# A minibinder for 2-C-methyl-D-erythritol 4-phosphate cytidylyltransferase

Our target was 2-C-methyl-D-erythritol 4-phosphate cytidylyltransferase from Thermotoga maritima.

Target sequence: MNVAILLAAGKGERMSENVPKQFLEIEGRMLFEYPLSTFLKSEAIDGVVIVTRREWFEVVEKRVFHEKVLGIVEGGDTRSQSVRSALEFLEKFSPSYVLVHDSARPFLRKKHVSEVLRRARETGAATLALKNSDALVRVENDRIEYIPRKGVYRILTPQAFSYEILKKAHENGGEWADDTEPVQKLGVKIALVEGDPLCFKVTFKEDLELARIIAREWERIP

Starting binder: MKKVKFPKLKSKNSDKKYQPVPFVKEFPKDISEEELIKEIEKILKKKYPEYSEEEINKIVKILLKN

Every structure and every effect on binding here was computed, not measured.

## The binder's long loop and the contact with target Lys92

The first variant changed the binder's Gln19 to Thr, Val21 to Trp and Lys47 to Met, and it ranked far worse than the start. In the long loop, Gln19 had hydrogen-bonded to target Glu61, and Val21 had nestled among target Val64, Val69, Gly71 and Ile72. No reliable complex emerged afterward, so we could only suspect that tryptophan was too bulky.

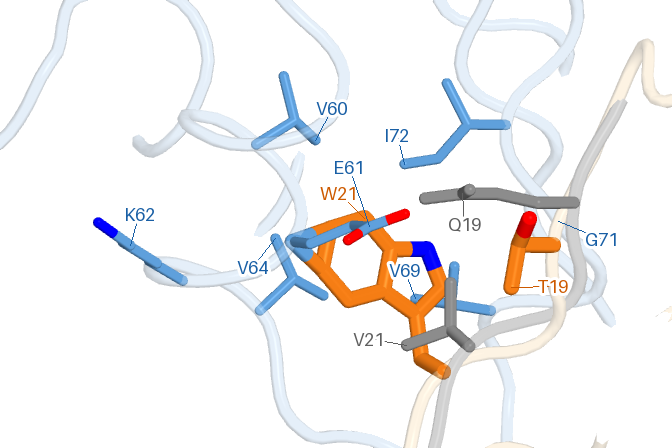
Val21 to Trp and Gln19 to Thr near target Glu61, Val64 and Ile72, with old side chains gray, new ones orange and target residues blue. Here and below, any dashes link polar atoms that lie close in one sampled model; the discussion ignores those that don't recur across predictions.

Next came Lys5 to Tyr, Ser11 to Asn, Lys17 to Arg and Ile43 to Val. This variant ranked far better and became the current lead. Arg17 kept the loop's backbone hydrogen bond with target Glu74 and added a salt bridge to target Glu88, while the other three made little contact. Arginine's long reach plausibly helped, though no mutation was tested alone.

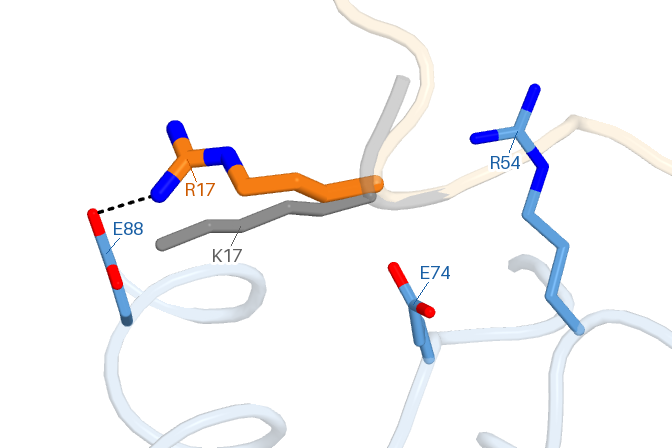
Lys17 to Arg, with target Arg54, Glu74 and Glu88.

Glu50 to Asp, on its own, ranked slightly better and was carried forward. Both acids, in the loop after the first helix, lay against target Lys92 and formed a salt bridge with it. Perhaps the shorter side chain gave up less freedom in doing so.

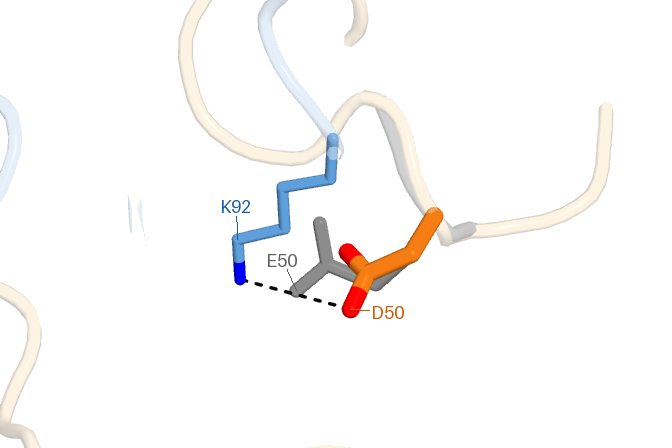
Glu50 to Asp, beside target Lys92.

With Tyr5 to Lys, Arg17 to Lys, Gln19 to Tyr and Pro20 to Gln, we got what was expected to be a much weaker binder. Tyr19 lay against more of the target, but position 17 lost its bridge to target Glu88. Gone too were the binder's Lys16 bond to target Arg54 and the contacts that the current lead's Tyr5 and Val24 made with target Phe65.

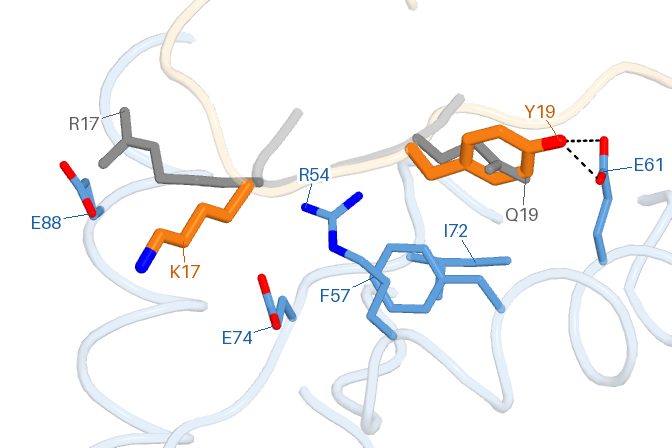
Gln19 to Tyr and Arg17 to Lys, with target Phe57, Glu61, Glu74 and Glu88.

## Around target Glu61, Phe65 and Glu67

Val24 to Asp ranked worse. Either residue, on the binder's second strand, rested against target Phe65, so the likely cost was placing a charge against a nonpolar ring.

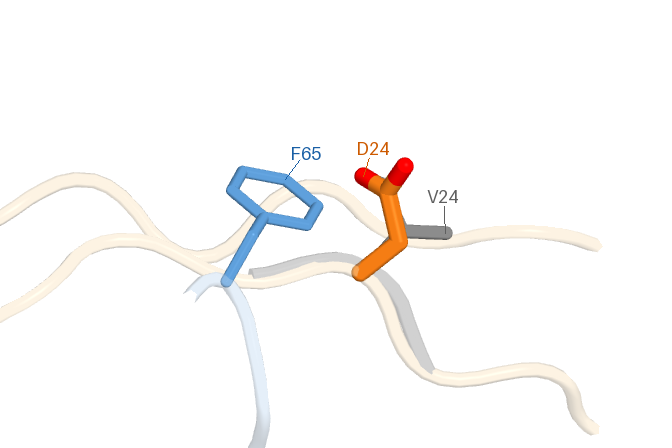
Val24 to Asp, beside target Phe65.

Combining Lys8 to Arg, Pro20 to Leu, Val21 to Pro and Val24 to Tyr left the ranking about the same, so the current lead stayed. Arg8 added a salt bridge to target Glu58, Leu20 reached target Phe89, and compact Pro21 filled valine's place. Hydrogen bonds from binder Lys16, Tyr18 and Lys46 disappeared, possibly cancelling those gains.

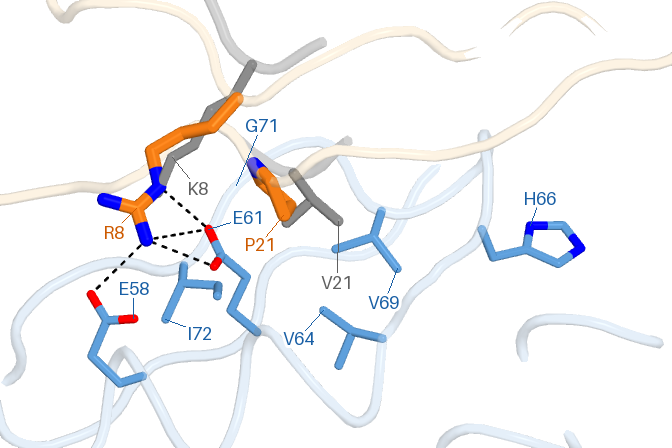
Val21 to Pro and Lys8 to Arg, with target Glu58, Glu61, Val64 and Val69.

What about Lys8 to Arg alone? It made essentially no difference to the ranking and was set aside. This loop position bridged to target Glu61 either way, suggesting that either positive side chain would serve.

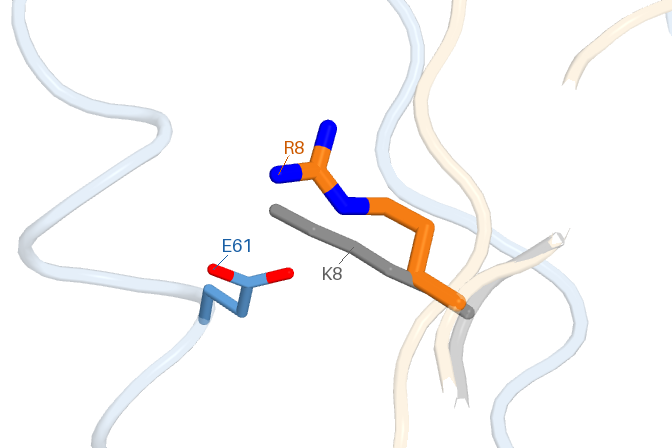
Lys8 to Arg, beside target Glu61.

A variant carrying Lys16 to Glu, Phe23 to Tyr, Val24 to Leu and Asp50 to Gln ranked far worse. The original residues had touched target Arg54, the stretch from target Phe65 to Glu67, and target Lys92. Without a trustworthy model of the new complex, the cause remained open.

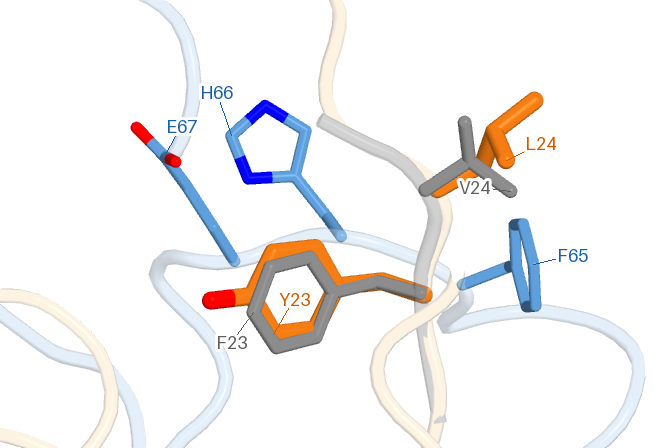
Phe23 to Tyr and Val24 to Leu, with target Phe65, His66 and Glu67.

Changing Lys25 to Tyr was expected to give a weaker binder. On the second strand, tyrosine still leaned on target Glu67 but could not replace lysine's salt bridge. The charge itself appeared to matter.

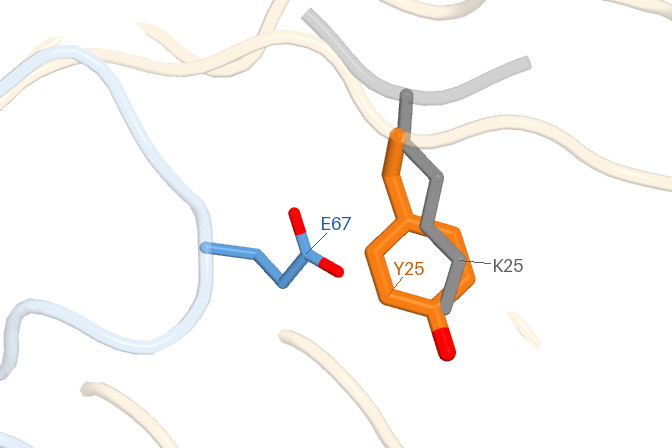
Lys25 to Tyr, beside target Glu67.

Together, Val24 to Asp, Lys29 to Glu and Lys46 to Arg ranked slightly worse. Position 29 made no lasting contact, and Arg46, in the first helix, kept the hydrogen bond to the backbone of target Asp46. Given its earlier showing alone, Asp24 was the natural suspect.

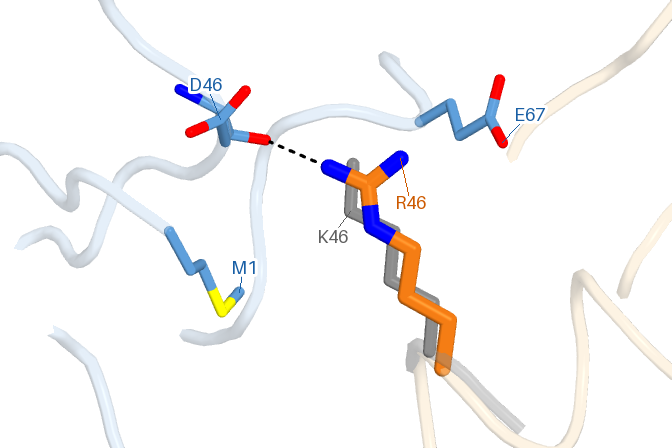
Lys46 to Arg, with target Met1, Asp46 and Glu67.

## The binder's loop and first helix

Then came Arg17 to His, Tyr18 to Phe, Lys47 to Arg and Asp50 to Gln, which ranked far worse. The salt bridges to target Glu88 and Lys92 were lost. Phe18 still sat against target Val73 and Phe89 but had no hydroxyl to bond with target Lys92. Much of the packing survived, which pointed toward the polar losses.

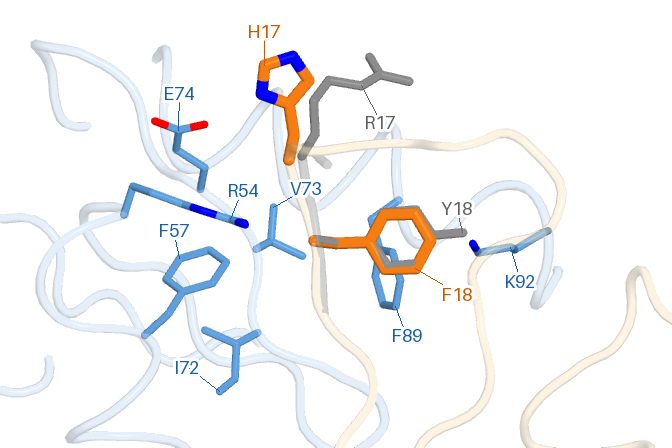
Tyr18 to Phe and Arg17 to His, with target Val73, Glu74, Phe89 and Lys92.

Gln19 to Arg ranked about level with the current lead and was not kept. The hydrogen bond to target Glu61 became a salt bridge, while binder Pro22 lost touch with that glutamate. An extra charge pair, then, did not guarantee a predicted gain.

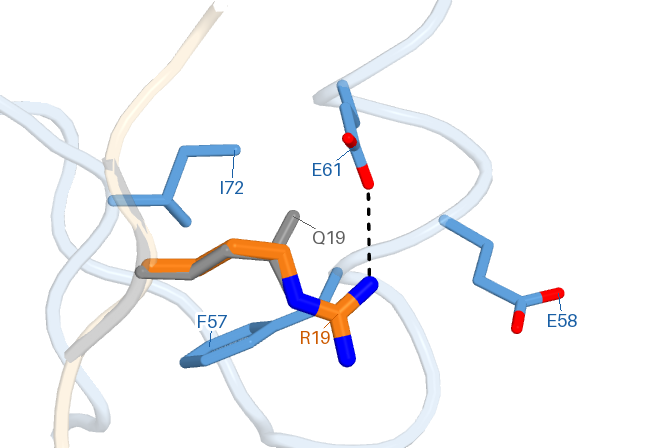
Gln19 to Arg, with target Phe57, Glu58, Glu61 and Ile72.

The variant with Tyr18 to Arg, Val43 to His, Lys46 to Tyr and Pro49 to Leu was expected to be a far weaker binder. Tyr18 had covered target Val73 and Phe89, and Pro49 had met target Lys92 and Phe93. Disturbing that packing may have hurt, but the variant could not be placed with confidence.

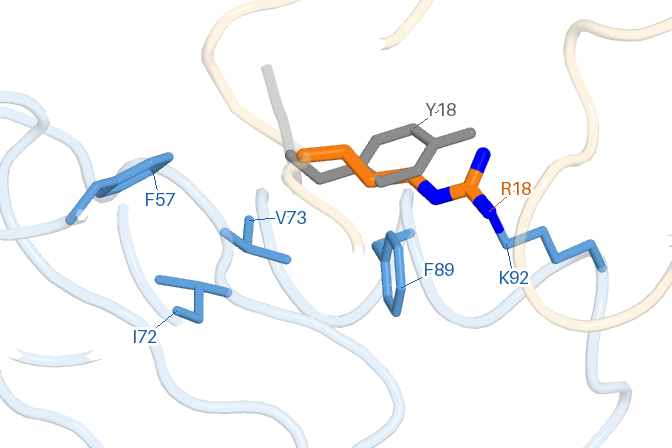
Tyr18 to Arg, with target Val73, Phe89 and Lys92.

Asn13 to Phe, Gln19 to Ile and Lys46 to Arg ranked worse as a group. Phe13 found no steady partner, and Ile19 gained packing on target Ile72 but lost the hydrogen bond to target Glu61. Arg46 left target Asp46 for a salt bridge with target Glu67, and binder Tyr18 lost its bond to target Lys92. We could not separate these effects.

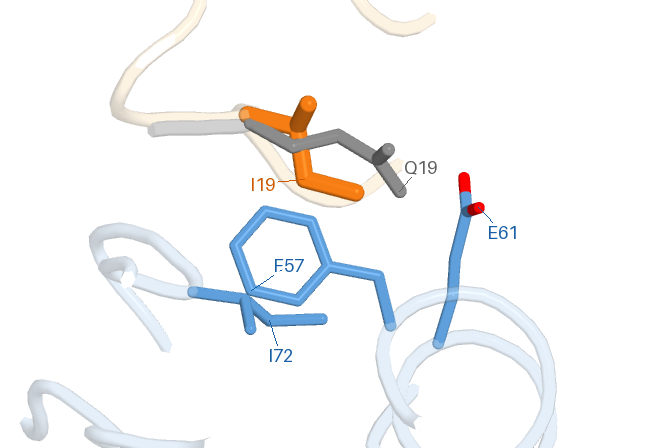
Gln19 to Ile, with target Phe57, Glu61 and Ile72.

After Val43 to Lys, the ranking hardly moved, and valine stayed. This helix position went from grazing target Glu67 to forming a salt bridge with it. However, binder Tyr5, Val24 and Lys25 lost packing contacts, which may have offset the benefit.

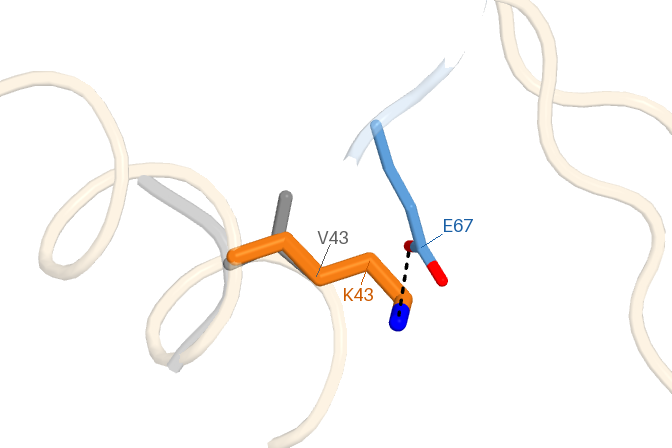
Val43 to Lys, beside target Glu67.

Arg17 to Lys, Val24 to Ile, Asp50 to Glu and Asn57 to Lys produced a variant that ranked far worse. The bridges to target Glu88 and Lys92 both survived, and binder position 57 made no steady contact. Binder Ile24 and Tyr5 came away from target Phe65, and Tyr18 lost its hydrogen bond, but the contacts only partly explained so large a drop.

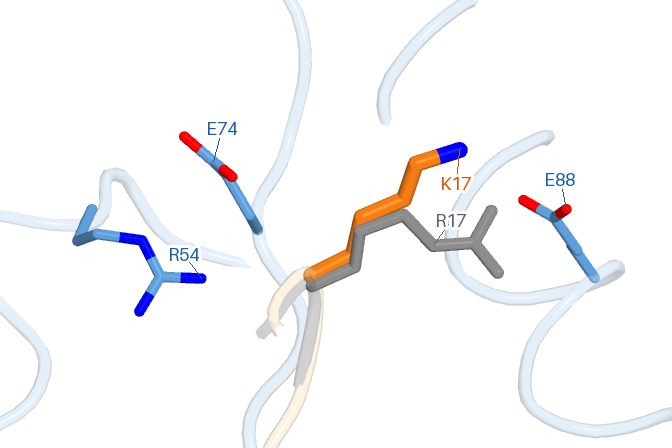
Arg17 to Lys, with target Arg54, Glu74 and Glu88.

## Around target Phe57, Val69 and Ile72

With Lys8 to Arg, Gln19 to Ile and Pro22 to Ser, the binder ranked slightly better and became the current lead. Arg8 maintained the bridge to target Glu61, while Ser22 gave up proline's packing. Ile19 kept its backbone bond and fitted against target Phe57, Glu61 and Ile72, a largely nonpolar setting that plausibly suited it. Still, Ile19 had also appeared in a variant that ranked worse, so it could not take the credit alone.

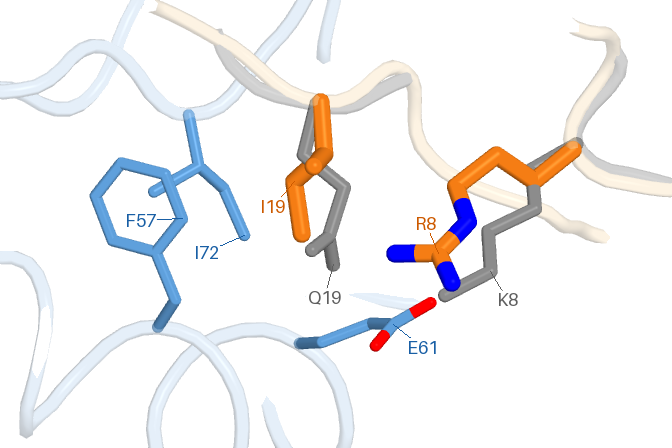
Gln19 to Ile and Lys8 to Arg, with target Phe57, Glu61 and Ile72.

Lys16 to Tyr, Val21 to Tyr and Lys47 to Tyr were together expected to make a much weaker binder. Both lysines had hydrogen-bonded to the target's backbone, and no dependable new arrangement was found. As with tryptophan earlier, a large ring at position 21 may not have fitted, although Lys47 changed both times too.

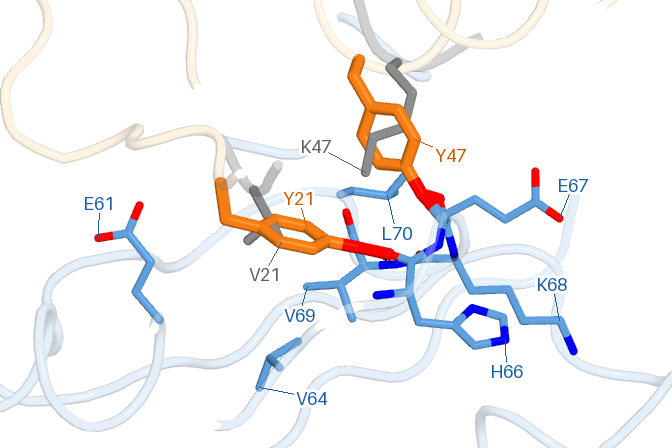
Val21 to Tyr and Lys47 to Tyr, with target Val64, Glu67 and Val69.

The combination of Ile19 to Tyr, Lys25 to Leu and Lys47 to Leu ranked far worse. Tyr19 added a hydrogen bond to target Glu61, but Leu25 lost the bridge to target Glu67, and Leu47 could not bond to the backbone of target Glu67 and Val69. Binder Asp50 also parted from target Lys92. The nonpolar replacements seemed to have removed useful anchors.

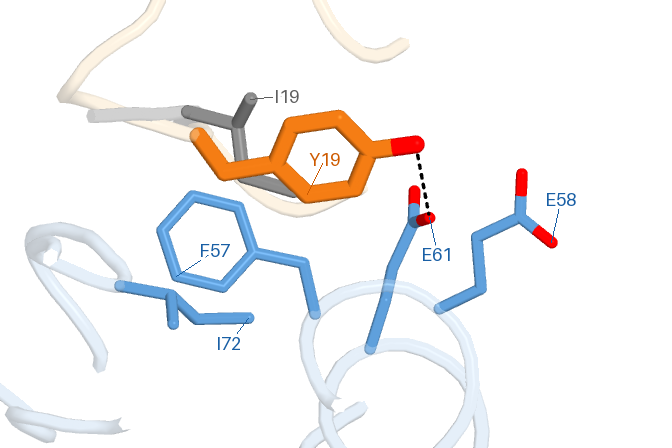
Ile19 to Tyr, with target Phe57, Glu58, Glu61 and Ile72.

## The whole interface

The best design overall carried Lys5 to Tyr, Lys8 to Arg, Ser11 to Asn, Lys17 to Arg, Gln19 to Ile, Pro22 to Ser, Ile43 to Val and Glu50 to Asp. It ranked far better than the start, and its interface was predicted with confidence.

Final binder: MKKVYFPRLKNKNSDKRYIPVSFVKEFPKDISEEELIKEIEKVLKKKYPDYSEEEINKIVKILLKN

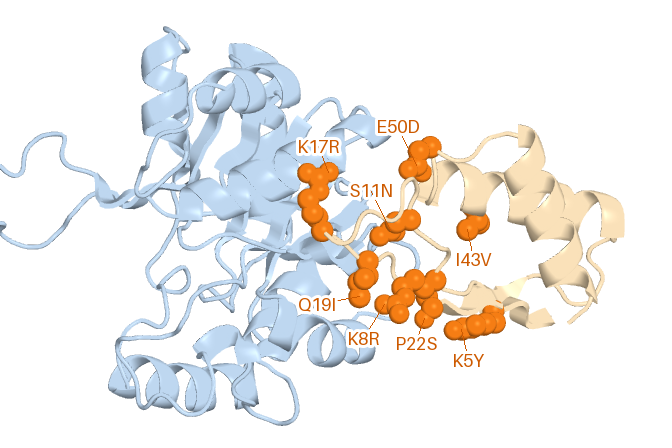
The final complex, with the target pale blue, the binder pale orange and side chains that differ from the start as orange spheres.

So what did this target want? The predictions favored a binder loop whose backbone paired with target Glu74 and Ile72 through positions 17 and 19. Along it, they favored arginine at 17 facing target Glu88, tyrosine at 18 against target Val73, Phe89 and Lys92, and a compact nonpolar residue at 21. Position 19 was more tolerant, accepting glutamine, arginine or, in one combination, isoleucine.

Around that loop, they favored positive side chains at 8 and 25 for target Glu61 and Glu67, lysine at 47 for the target's backbone, and a short acid at 50 for target Lys92. Binder Tyr5 and Val24 covered target Phe65, with Phe23 and Pro49 adding further packing.

The clearest things to avoid, each tested alone, were aspartate at 24 and trading the charge at 25 for tyrosine. Large rings at 21 and replacements of Arg17, Tyr18 or Lys47 were also disfavored, though those predictions all came from variants with several mutations.